A glutamate on a helix of Fumarase D, from Erwiniaceae, sits among hydrogen bonds from the first two loops of a designed nanobody. Every structure and outcome here comes from a prediction model rather than a measurement, so real binding may differ.

The target, possibly one domain of the protein: MKKEDFDDNEITGDWLSLESSFMVGDICFRMMARGEAPLRAALTSTLKEALAKEQNPAGPGALSLQLAIKQLETGPANGA

The starting nanobody: EVQLVESGGGLVQAGGSLRLSCVASGIGASADYMAWYRQPPGNERDWVATIMILSTYYADSVKGRFTVSRDNAKNTLYLQMNSLEPEDTATYYCWDYLGGIWGQGTLVTVSS

Numbering runs sequentially along each chain, not by an antibody scheme. The glutamate is the target's Glu19, met by the binder's Tyr33 in CDR1 and residues 53 to 55 in CDR2. CDR3 lies against the target's Met23, Asp26, Ile27 and Arg30, while framework residues reach the target's loop from Glu54 to Asn56. Each candidate carries substitutions in the binder and is compared with the current lead, at first the starting design.

Q: Is Leu98→Ile in CDR3 expected to increase affinity for the target?

A: No; a decrease is expected, and the starting design stays. Leucine rests against the target's Met23, Asp26, Ile27 and Arg30. Isoleucine is just as hydrophobic but branches closer to the backbone, which may suit this surface less well. The candidate has no reliable pose in which to check that.

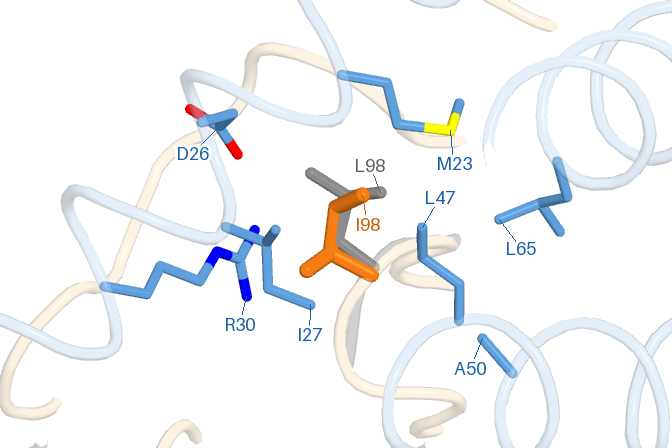
Leu98→Ile near the target's Met23, Asp26, Ile27 and Arg30, with the old side chain gray, the new one orange and target residues blue. Here and below, any dashes link polar atoms that lie close in one sampled model; a bond that most other predictions lack is treated as absent in the text.

Q: With Leu54→Phe and Tyr57→Phe together in CDR2, does predicted binding go down?

A: No, it goes up, and this candidate becomes the current lead. Phe54 keeps leucine's contacts with the target's Leu18, Glu19 and Phe22, but leaves Trp15. Phe57 takes up that tryptophan and keeps the target's Pro60, giving up Asp8, Asn9 and Ile11. The binder's Ser30 also gains a backbone hydrogen bond to the target's Arg30. Nonpolar rings plausibly suit this largely hydrophobic patch, though neither substitution can be credited alone.

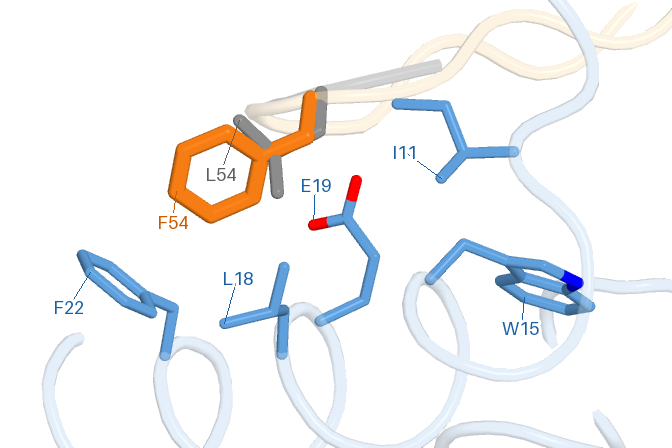
Leu54→Phe beside the target's Trp15, Leu18, Glu19 and Phe22.

Q: Is the interaction likely to be reinforced by Leu98→Ile on this new background?

A: No, it is likely undermined. Isoleucine still meets the target's Met23, Ile27 and Arg30 but no longer reaches Asp26, and the backbone bond from the binder's Ser30 disappears. Side-chain shape seems to matter here as well as hydrophobicity.

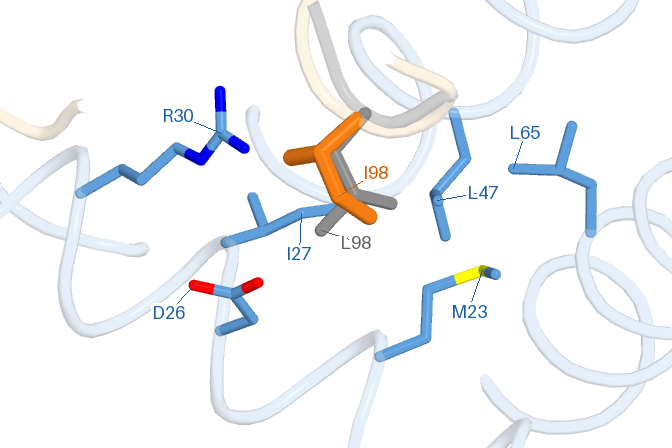
Leu98→Ile among the target's Met23, Asp26, Ile27 and Arg30.

Q: Would Thr56→Arg in CDR2 strengthen the binder's grip?

A: No, predicted binding stays roughly where it was, and the lead is kept. Threonine only grazes the target's Asn9, and arginine only grazes its Asp8. No salt bridge forms, so the added charge apparently has little to work with.

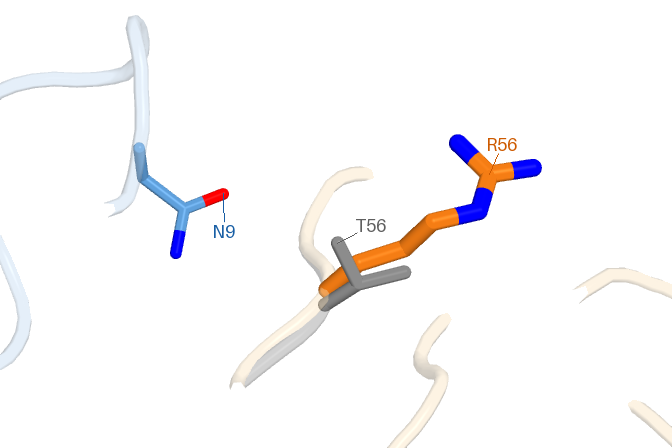
Thr56→Arg near the target's Asn9.

Q: Which direction does binding move with Asp96→Tyr in CDR3?

A: Downward, in the prediction. Aspartate forms a salt bridge with the target's Arg30. Tyrosine lies against that arginine and hydrogen-bonds to it, but offers no opposite charge, which probably explains the loss. CDR1 loosens too: the binder's Ile27 leaves the target's Arg34, and the binder's Ser30 loses its bond to the target's Asp26.

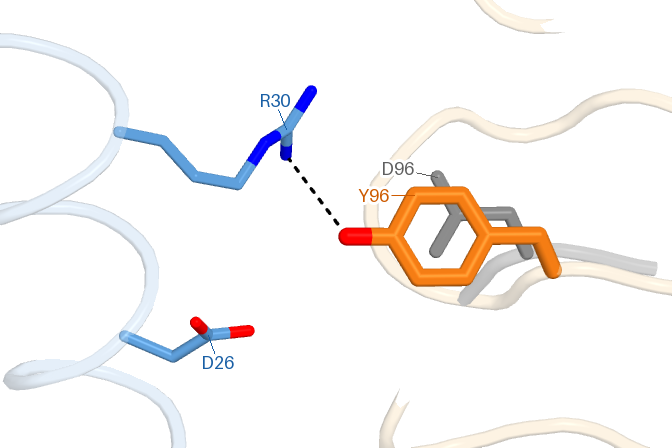
Asp96→Tyr beside the target's Asp26 and Arg30.

Q: Is binding enhanced by pairing Gly28→Asn in CDR1 with Leu98→Ile?

A: No, it is predicted to be greatly diminished. Glycine's backbone hydrogen bond to the target's Arg30 gives way to simple packing by asparagine, and Ile98 again misses the target's Asp26. The binder's Ile27 also slips off the target's Arg34. The drop exceeds that from Leu98→Ile alone, suggesting an added cost from asparagine, perhaps because the loop needs glycine's flexibility.

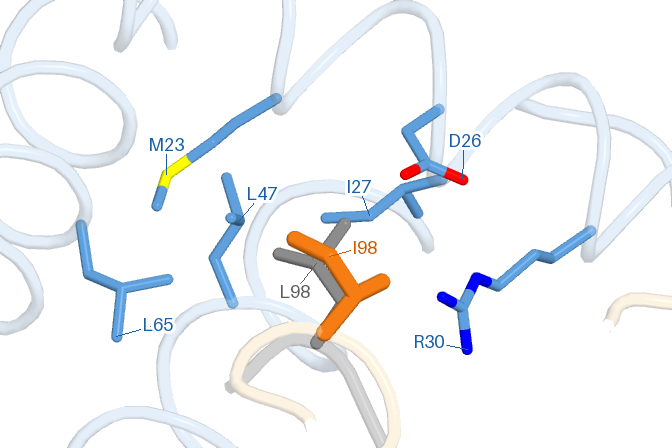
Leu98→Ile in the paired candidate, with the target's Met23, Asp26, Ile27 and Arg30.

Q: Are Phe54→Pro and Leu98→Val expected to raise affinity?

A: No; a large decrease is expected, with no trustworthy pose. Proline removes the ring that lay on the target's Leu18 and Phe22, and restricts a backbone that bonded to Glu19. Valine is shorter than leucine and, like isoleucine, branches early. Either could be responsible.

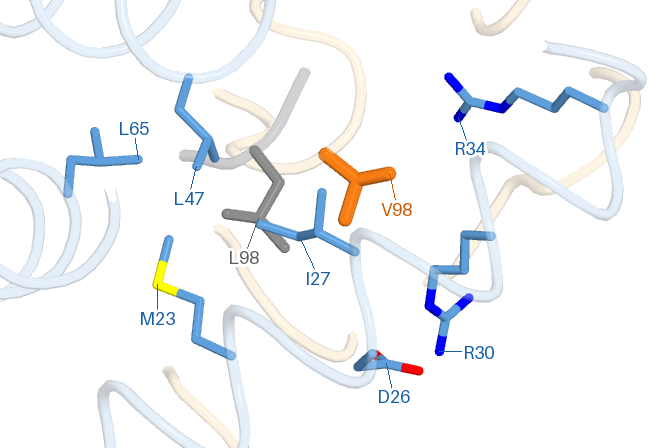
Leu98→Val with the target's Met23, Asp26, Ile27 and Arg30.

Q: After Thr50→Ile in CDR2 and Tyr97→Gln in CDR3, does modelled binding fall?

A: Yes, it falls. Ile50 touches the target's Pro60, as threonine does. Tyr97 lies against the target's Glu54 and Gly61, whereas glutamine hydrogen-bonds to Glu54 and the Gly61 backbone and reaches Leu65. Meanwhile the binder's Tyr33 loses some of its hold on the target's Glu19 and Met23. New hydrogen bonds need not pay off, since polar groups must shed water to form them, but the cause here is not isolated.

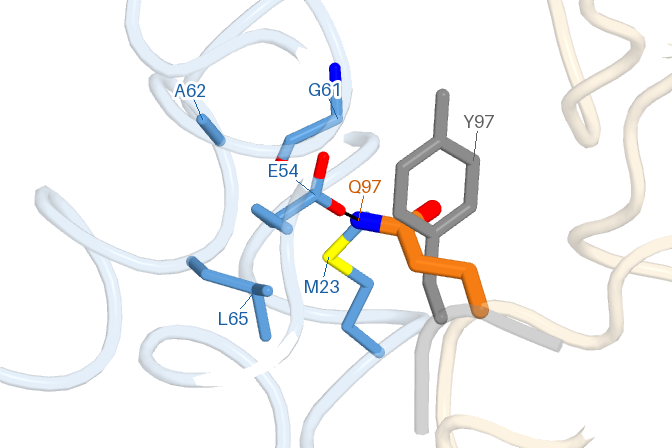
Tyr97→Gln near the target's Glu54, Gly61 and Leu65.

Q: Is Thr56→Ser likely to reinforce the interaction?

A: No, it likely undermines it. The faint touch on the target's Asn9 goes, as do bonds from the binder's Ser30 backbone to the target's Arg30 and from the binder's Tyr33 to the target's Met23 backbone. Arginine was tolerated at this position, and the local contacts do not explain why serine is not.

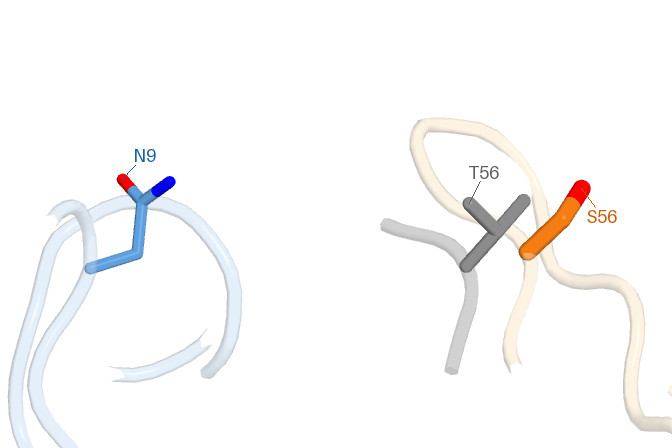
Thr56→Ser near the target's Asn9.

Q: Would Tyr33→Trp in CDR1 tighten the hold on the target?

A: No, the predicted hold weakens. Tyrosine hydrogen-bonds to the target's Glu19 and to the backbone at Glu19 and Met23. Tryptophan keeps the side-chain bond, loses those to the backbone, and shifts its packing from Glu19 toward Asp26. The binder's Tyr37 and Trp47 also lose packing on the target's Asn56. The bulkier ring apparently cannot stand in for a well-placed hydroxyl.

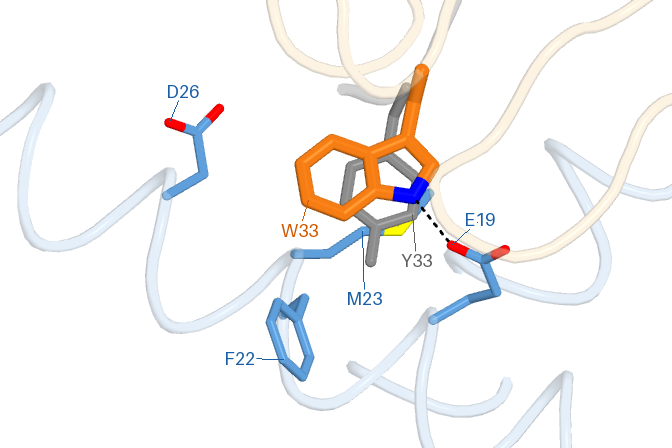
Tyr33→Trp against the target's Glu19, Phe22, Met23 and Asp26.

Q: Which way does binding shift with Phe54→Tyr?

A: It is computed to shift downward. Tyrosine retains the backbone bond to the target's Glu19 and the packing on Glu19 and Phe22, but loses Leu18. A hydroxyl at the ring's tip may be unwelcome beside that nonpolar side chain.

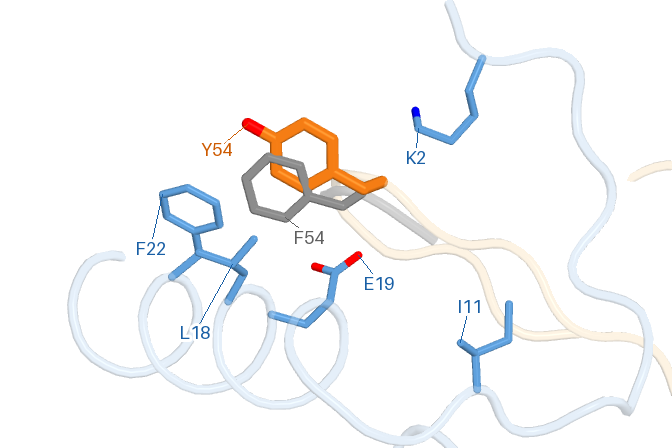
Phe54→Tyr beside the target's Leu18, Glu19 and Phe22.

Q: Does the candidate with Ser30→Arg in CDR1 and Trp95→Glu in CDR3 show enhanced binding?

A: No, predicted binding is sharply diminished. Serine hydrogen-bonds to the target's Asp26 and Arg30, and the new arginine trades this for a salt bridge with Asp26. Tryptophan lies on the target's Lys53 and bonds to Glu54, while glutamate finds no lasting partner. The binder's Ile27, Gly28 and Ser55 lose contacts as well. The salt bridge evidently does not offset these losses, though the blame cannot be divided.

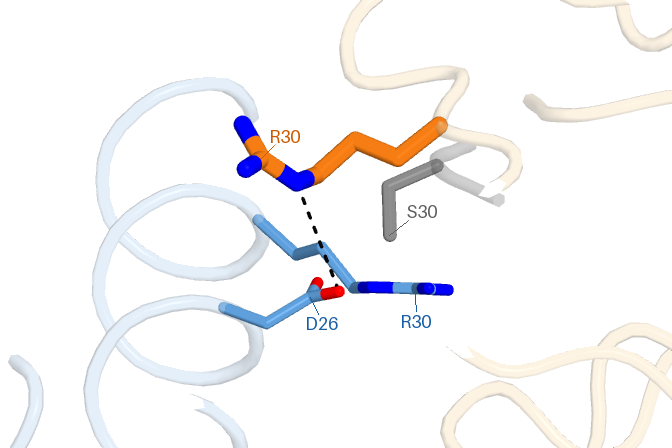
The binder's Ser30→Arg beside the target's Asp26 and Arg30.

Q: Should Met52→Phe with Ser55→Tyr, both in CDR2, be expected to increase affinity?

A: No; a steep decrease is expected, and the model cannot place the binder with confidence. In the lead, flexible Met52 fits against the target's Trp15, Glu19 and Pro60, and small Ser55 bonds to Glu19 through both backbone and side chain. Rigid rings may crowd this space.

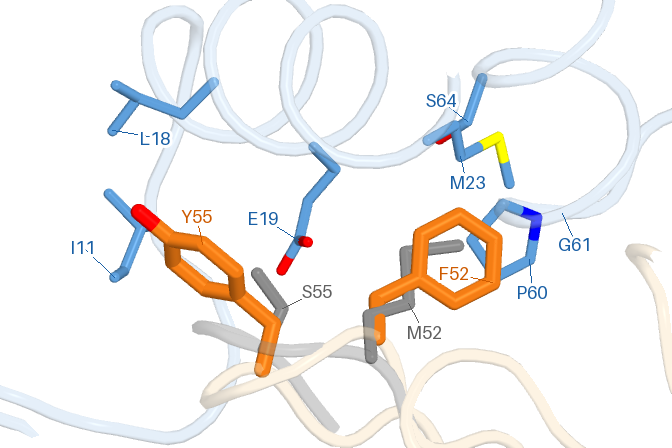
Met52→Phe and Ser55→Tyr laid onto the earlier design's pose, near the target's Leu18, Glu19, Pro60 and Gly61.

Q: Following Met52→Ile and Tyr97→Gln, does predicted binding drop?

A: Yes, it drops a long way, and no dependable pose emerges. Glutamine at 97 still allowed a pose when paired with Thr50→Ile. That casts suspicion on Ile52, which may be too short and branched to follow methionine along the target's Trp15, Glu19 and Pro60, but it is not tested alone.

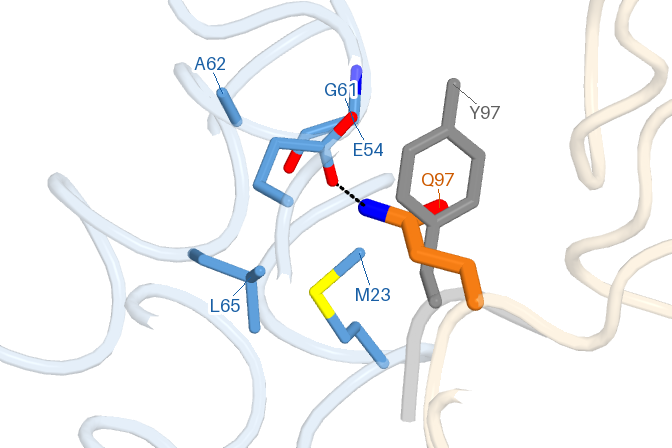
Tyr97→Gln with the target's Met23, Glu54, Gly61 and Leu65.

Q: Are Ser30→Trp and Met52→Asn likely to reinforce the interaction?

A: No, they likely undermine it severely, again leaving the pose uncertain. Tryptophan puts bulk where a small hydroxyl bonded to the target's Asp26 and Arg30. Asparagine puts a short polar group where methionine met the target's Trp15 and Pro60. Both are plausible causes.

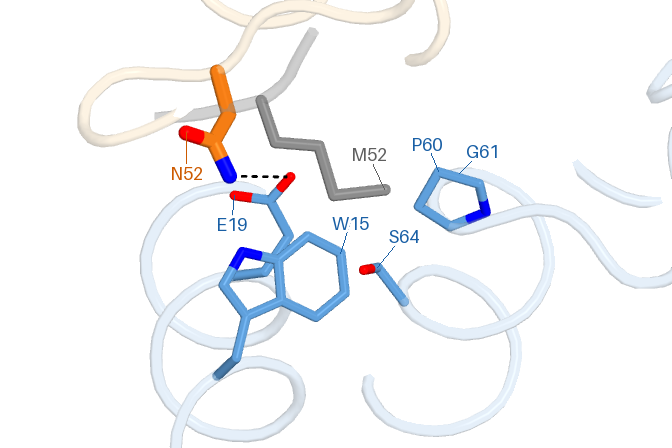
Met52→Asn near the target's Trp15, Glu19 and Pro60.

Q: Would Thr50→Gly and Tyr58→Gly in CDR2 strengthen the grip?

A: No, the modelled grip weakens. Position 50 loses its contact with the target's Pro60. Tyr58 has no stable partner in the lead, and Gly58 gains a backbone bond to the target's Asn9. The binder's Ala49 also reaches the target's Phe6. Lost packing and a floppier backbone may outweigh such gains.

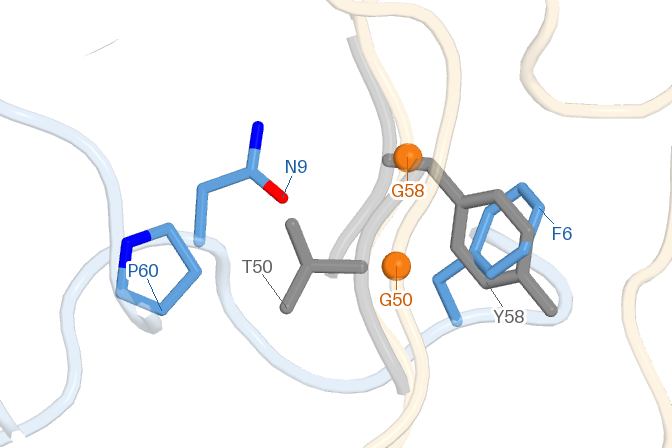
Tyr58→Gly and Thr50→Gly with the target's Phe6, Asn9 and Pro60.

Q: In which direction does Gly100→Pro in CDR3 move binding?

A: Upward, by prediction, and this candidate becomes the current lead. Glycine only brushes the target's Ala50 and Lys53, whereas proline's ring settles against Glu49 and Ala50. The binder's Tyr37 also gains contact with the target's Gln55. Proline probably adds nonpolar surface while stiffening the loop. The gain comes despite lost backbone bonds from the binder's Gly28 and Ser30 to the target's Arg30, and from the binder's Tyr33 to the target's Met23 backbone, so those seem dispensable.

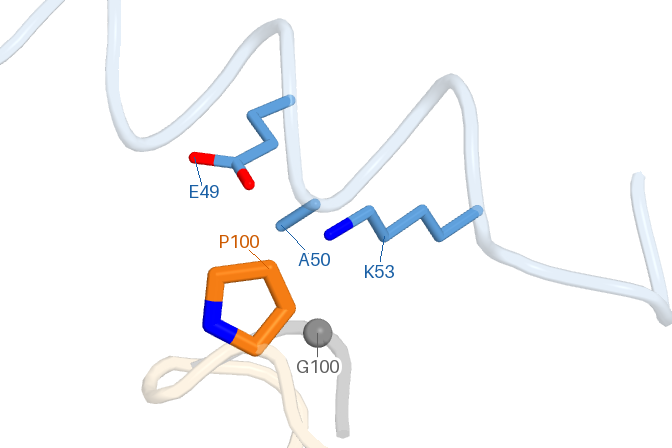
Gly100→Pro beside the target's Glu49, Ala50 and Lys53.

Q: Is binding enhanced by Asp32→Arg in CDR1 together with Leu98→Ile?

A: No, it is predicted to be diminished. Arginine turns a like-charge approach to the target's Asp26 into a salt bridge, and Ile98 this time keeps all of leucine's partners. However, the binder's Ser30 loses the target's Asp26, and the binder's Met52 loses the target's Trp15. Isoleucine fared worse on its own before, so the value of the charge reversal remains open.

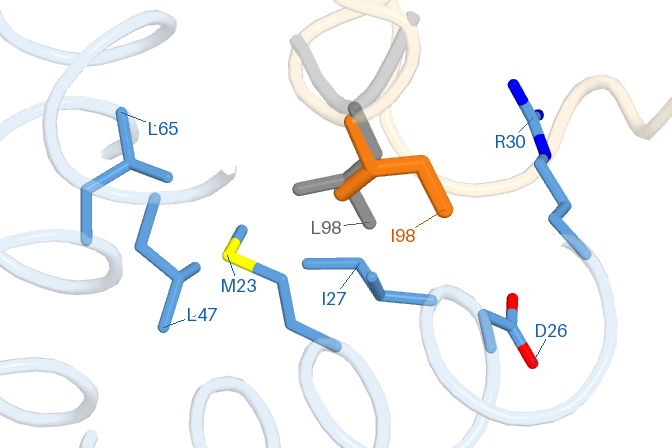
Leu98→Ile in this candidate, among the target's Met23, Asp26, Ile27 and Arg30.

Q: Is affinity expected to increase with Ile27→Val in CDR1 and Tyr97→Ile?

A: No; a decrease is expected. The shorter valine keeps the target's Ala33 but misses Arg34, and Ile97 meets the target's Leu65 instead of Gly61. The binder's Tyr37 loses its bond to the target's Glu54, and the binder's Pro100 moves from the target's Glu49 toward Lys53. Smaller side chains may fill these places less well, though their effects cannot be separated.

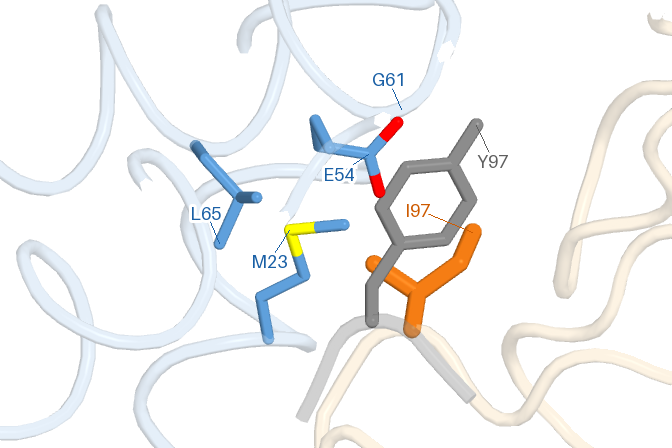
Tyr97→Ile near the target's Glu54, Gly61 and Leu65.

The best design overall carries Leu54→Phe, Tyr57→Phe and Gly100→Pro. It is predicted to bind far better than the start, with moderate confidence in the modelled interface.

Its sequence: EVQLVESGGGLVQAGGSLRLSCVASGIGASADYMAWYRQPPGNERDWVATIMIFSTFYADSVKGRFTVSRDNAKNTLYLQMNSLEPEDTATYYCWDYLGPIWGQGTLVTVSS

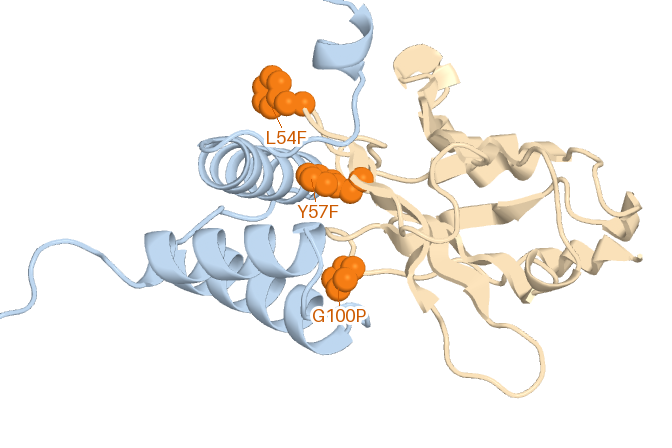
The final complex, with the target pale blue, the binder pale orange and the side chains that differ from the start as orange spheres.

The predictions favor a binder that surrounds the target's Glu19 with hydrogen bonds from Tyr33, Ser55 and the CDR2 backbone, and covers the target's neighboring Trp15, Leu18, Phe22 and Pro60 with nonpolar side chains. Phenylalanines at binder positions 54 and 57 serve as a pair, and every candidate replacing the binder's Met52 fares much worse, though always with a second substitution.

In CDR3, the predictions favor a negative charge at 96 facing the target's Arg30, leucine at 98 against the target's Met23 and Ile27, and proline at 100 against the target's Glu49 and Ala50. Evidence from paired substitutions also supports keeping the binder's Ile27, Gly28, Ser30, Thr50, Trp95 and Tyr97. The binder's framework residues Tyr37, Arg45, Trp47 and Trp102 hold the target's loop, but are never varied.

The predictions disfavor early branching at binder position 98, a neutral ring at 96, tryptophan at 33, a ring hydroxyl at 54 and serine at 56. They also caution against giving up close packing for a new salt bridge or hydrogen bond.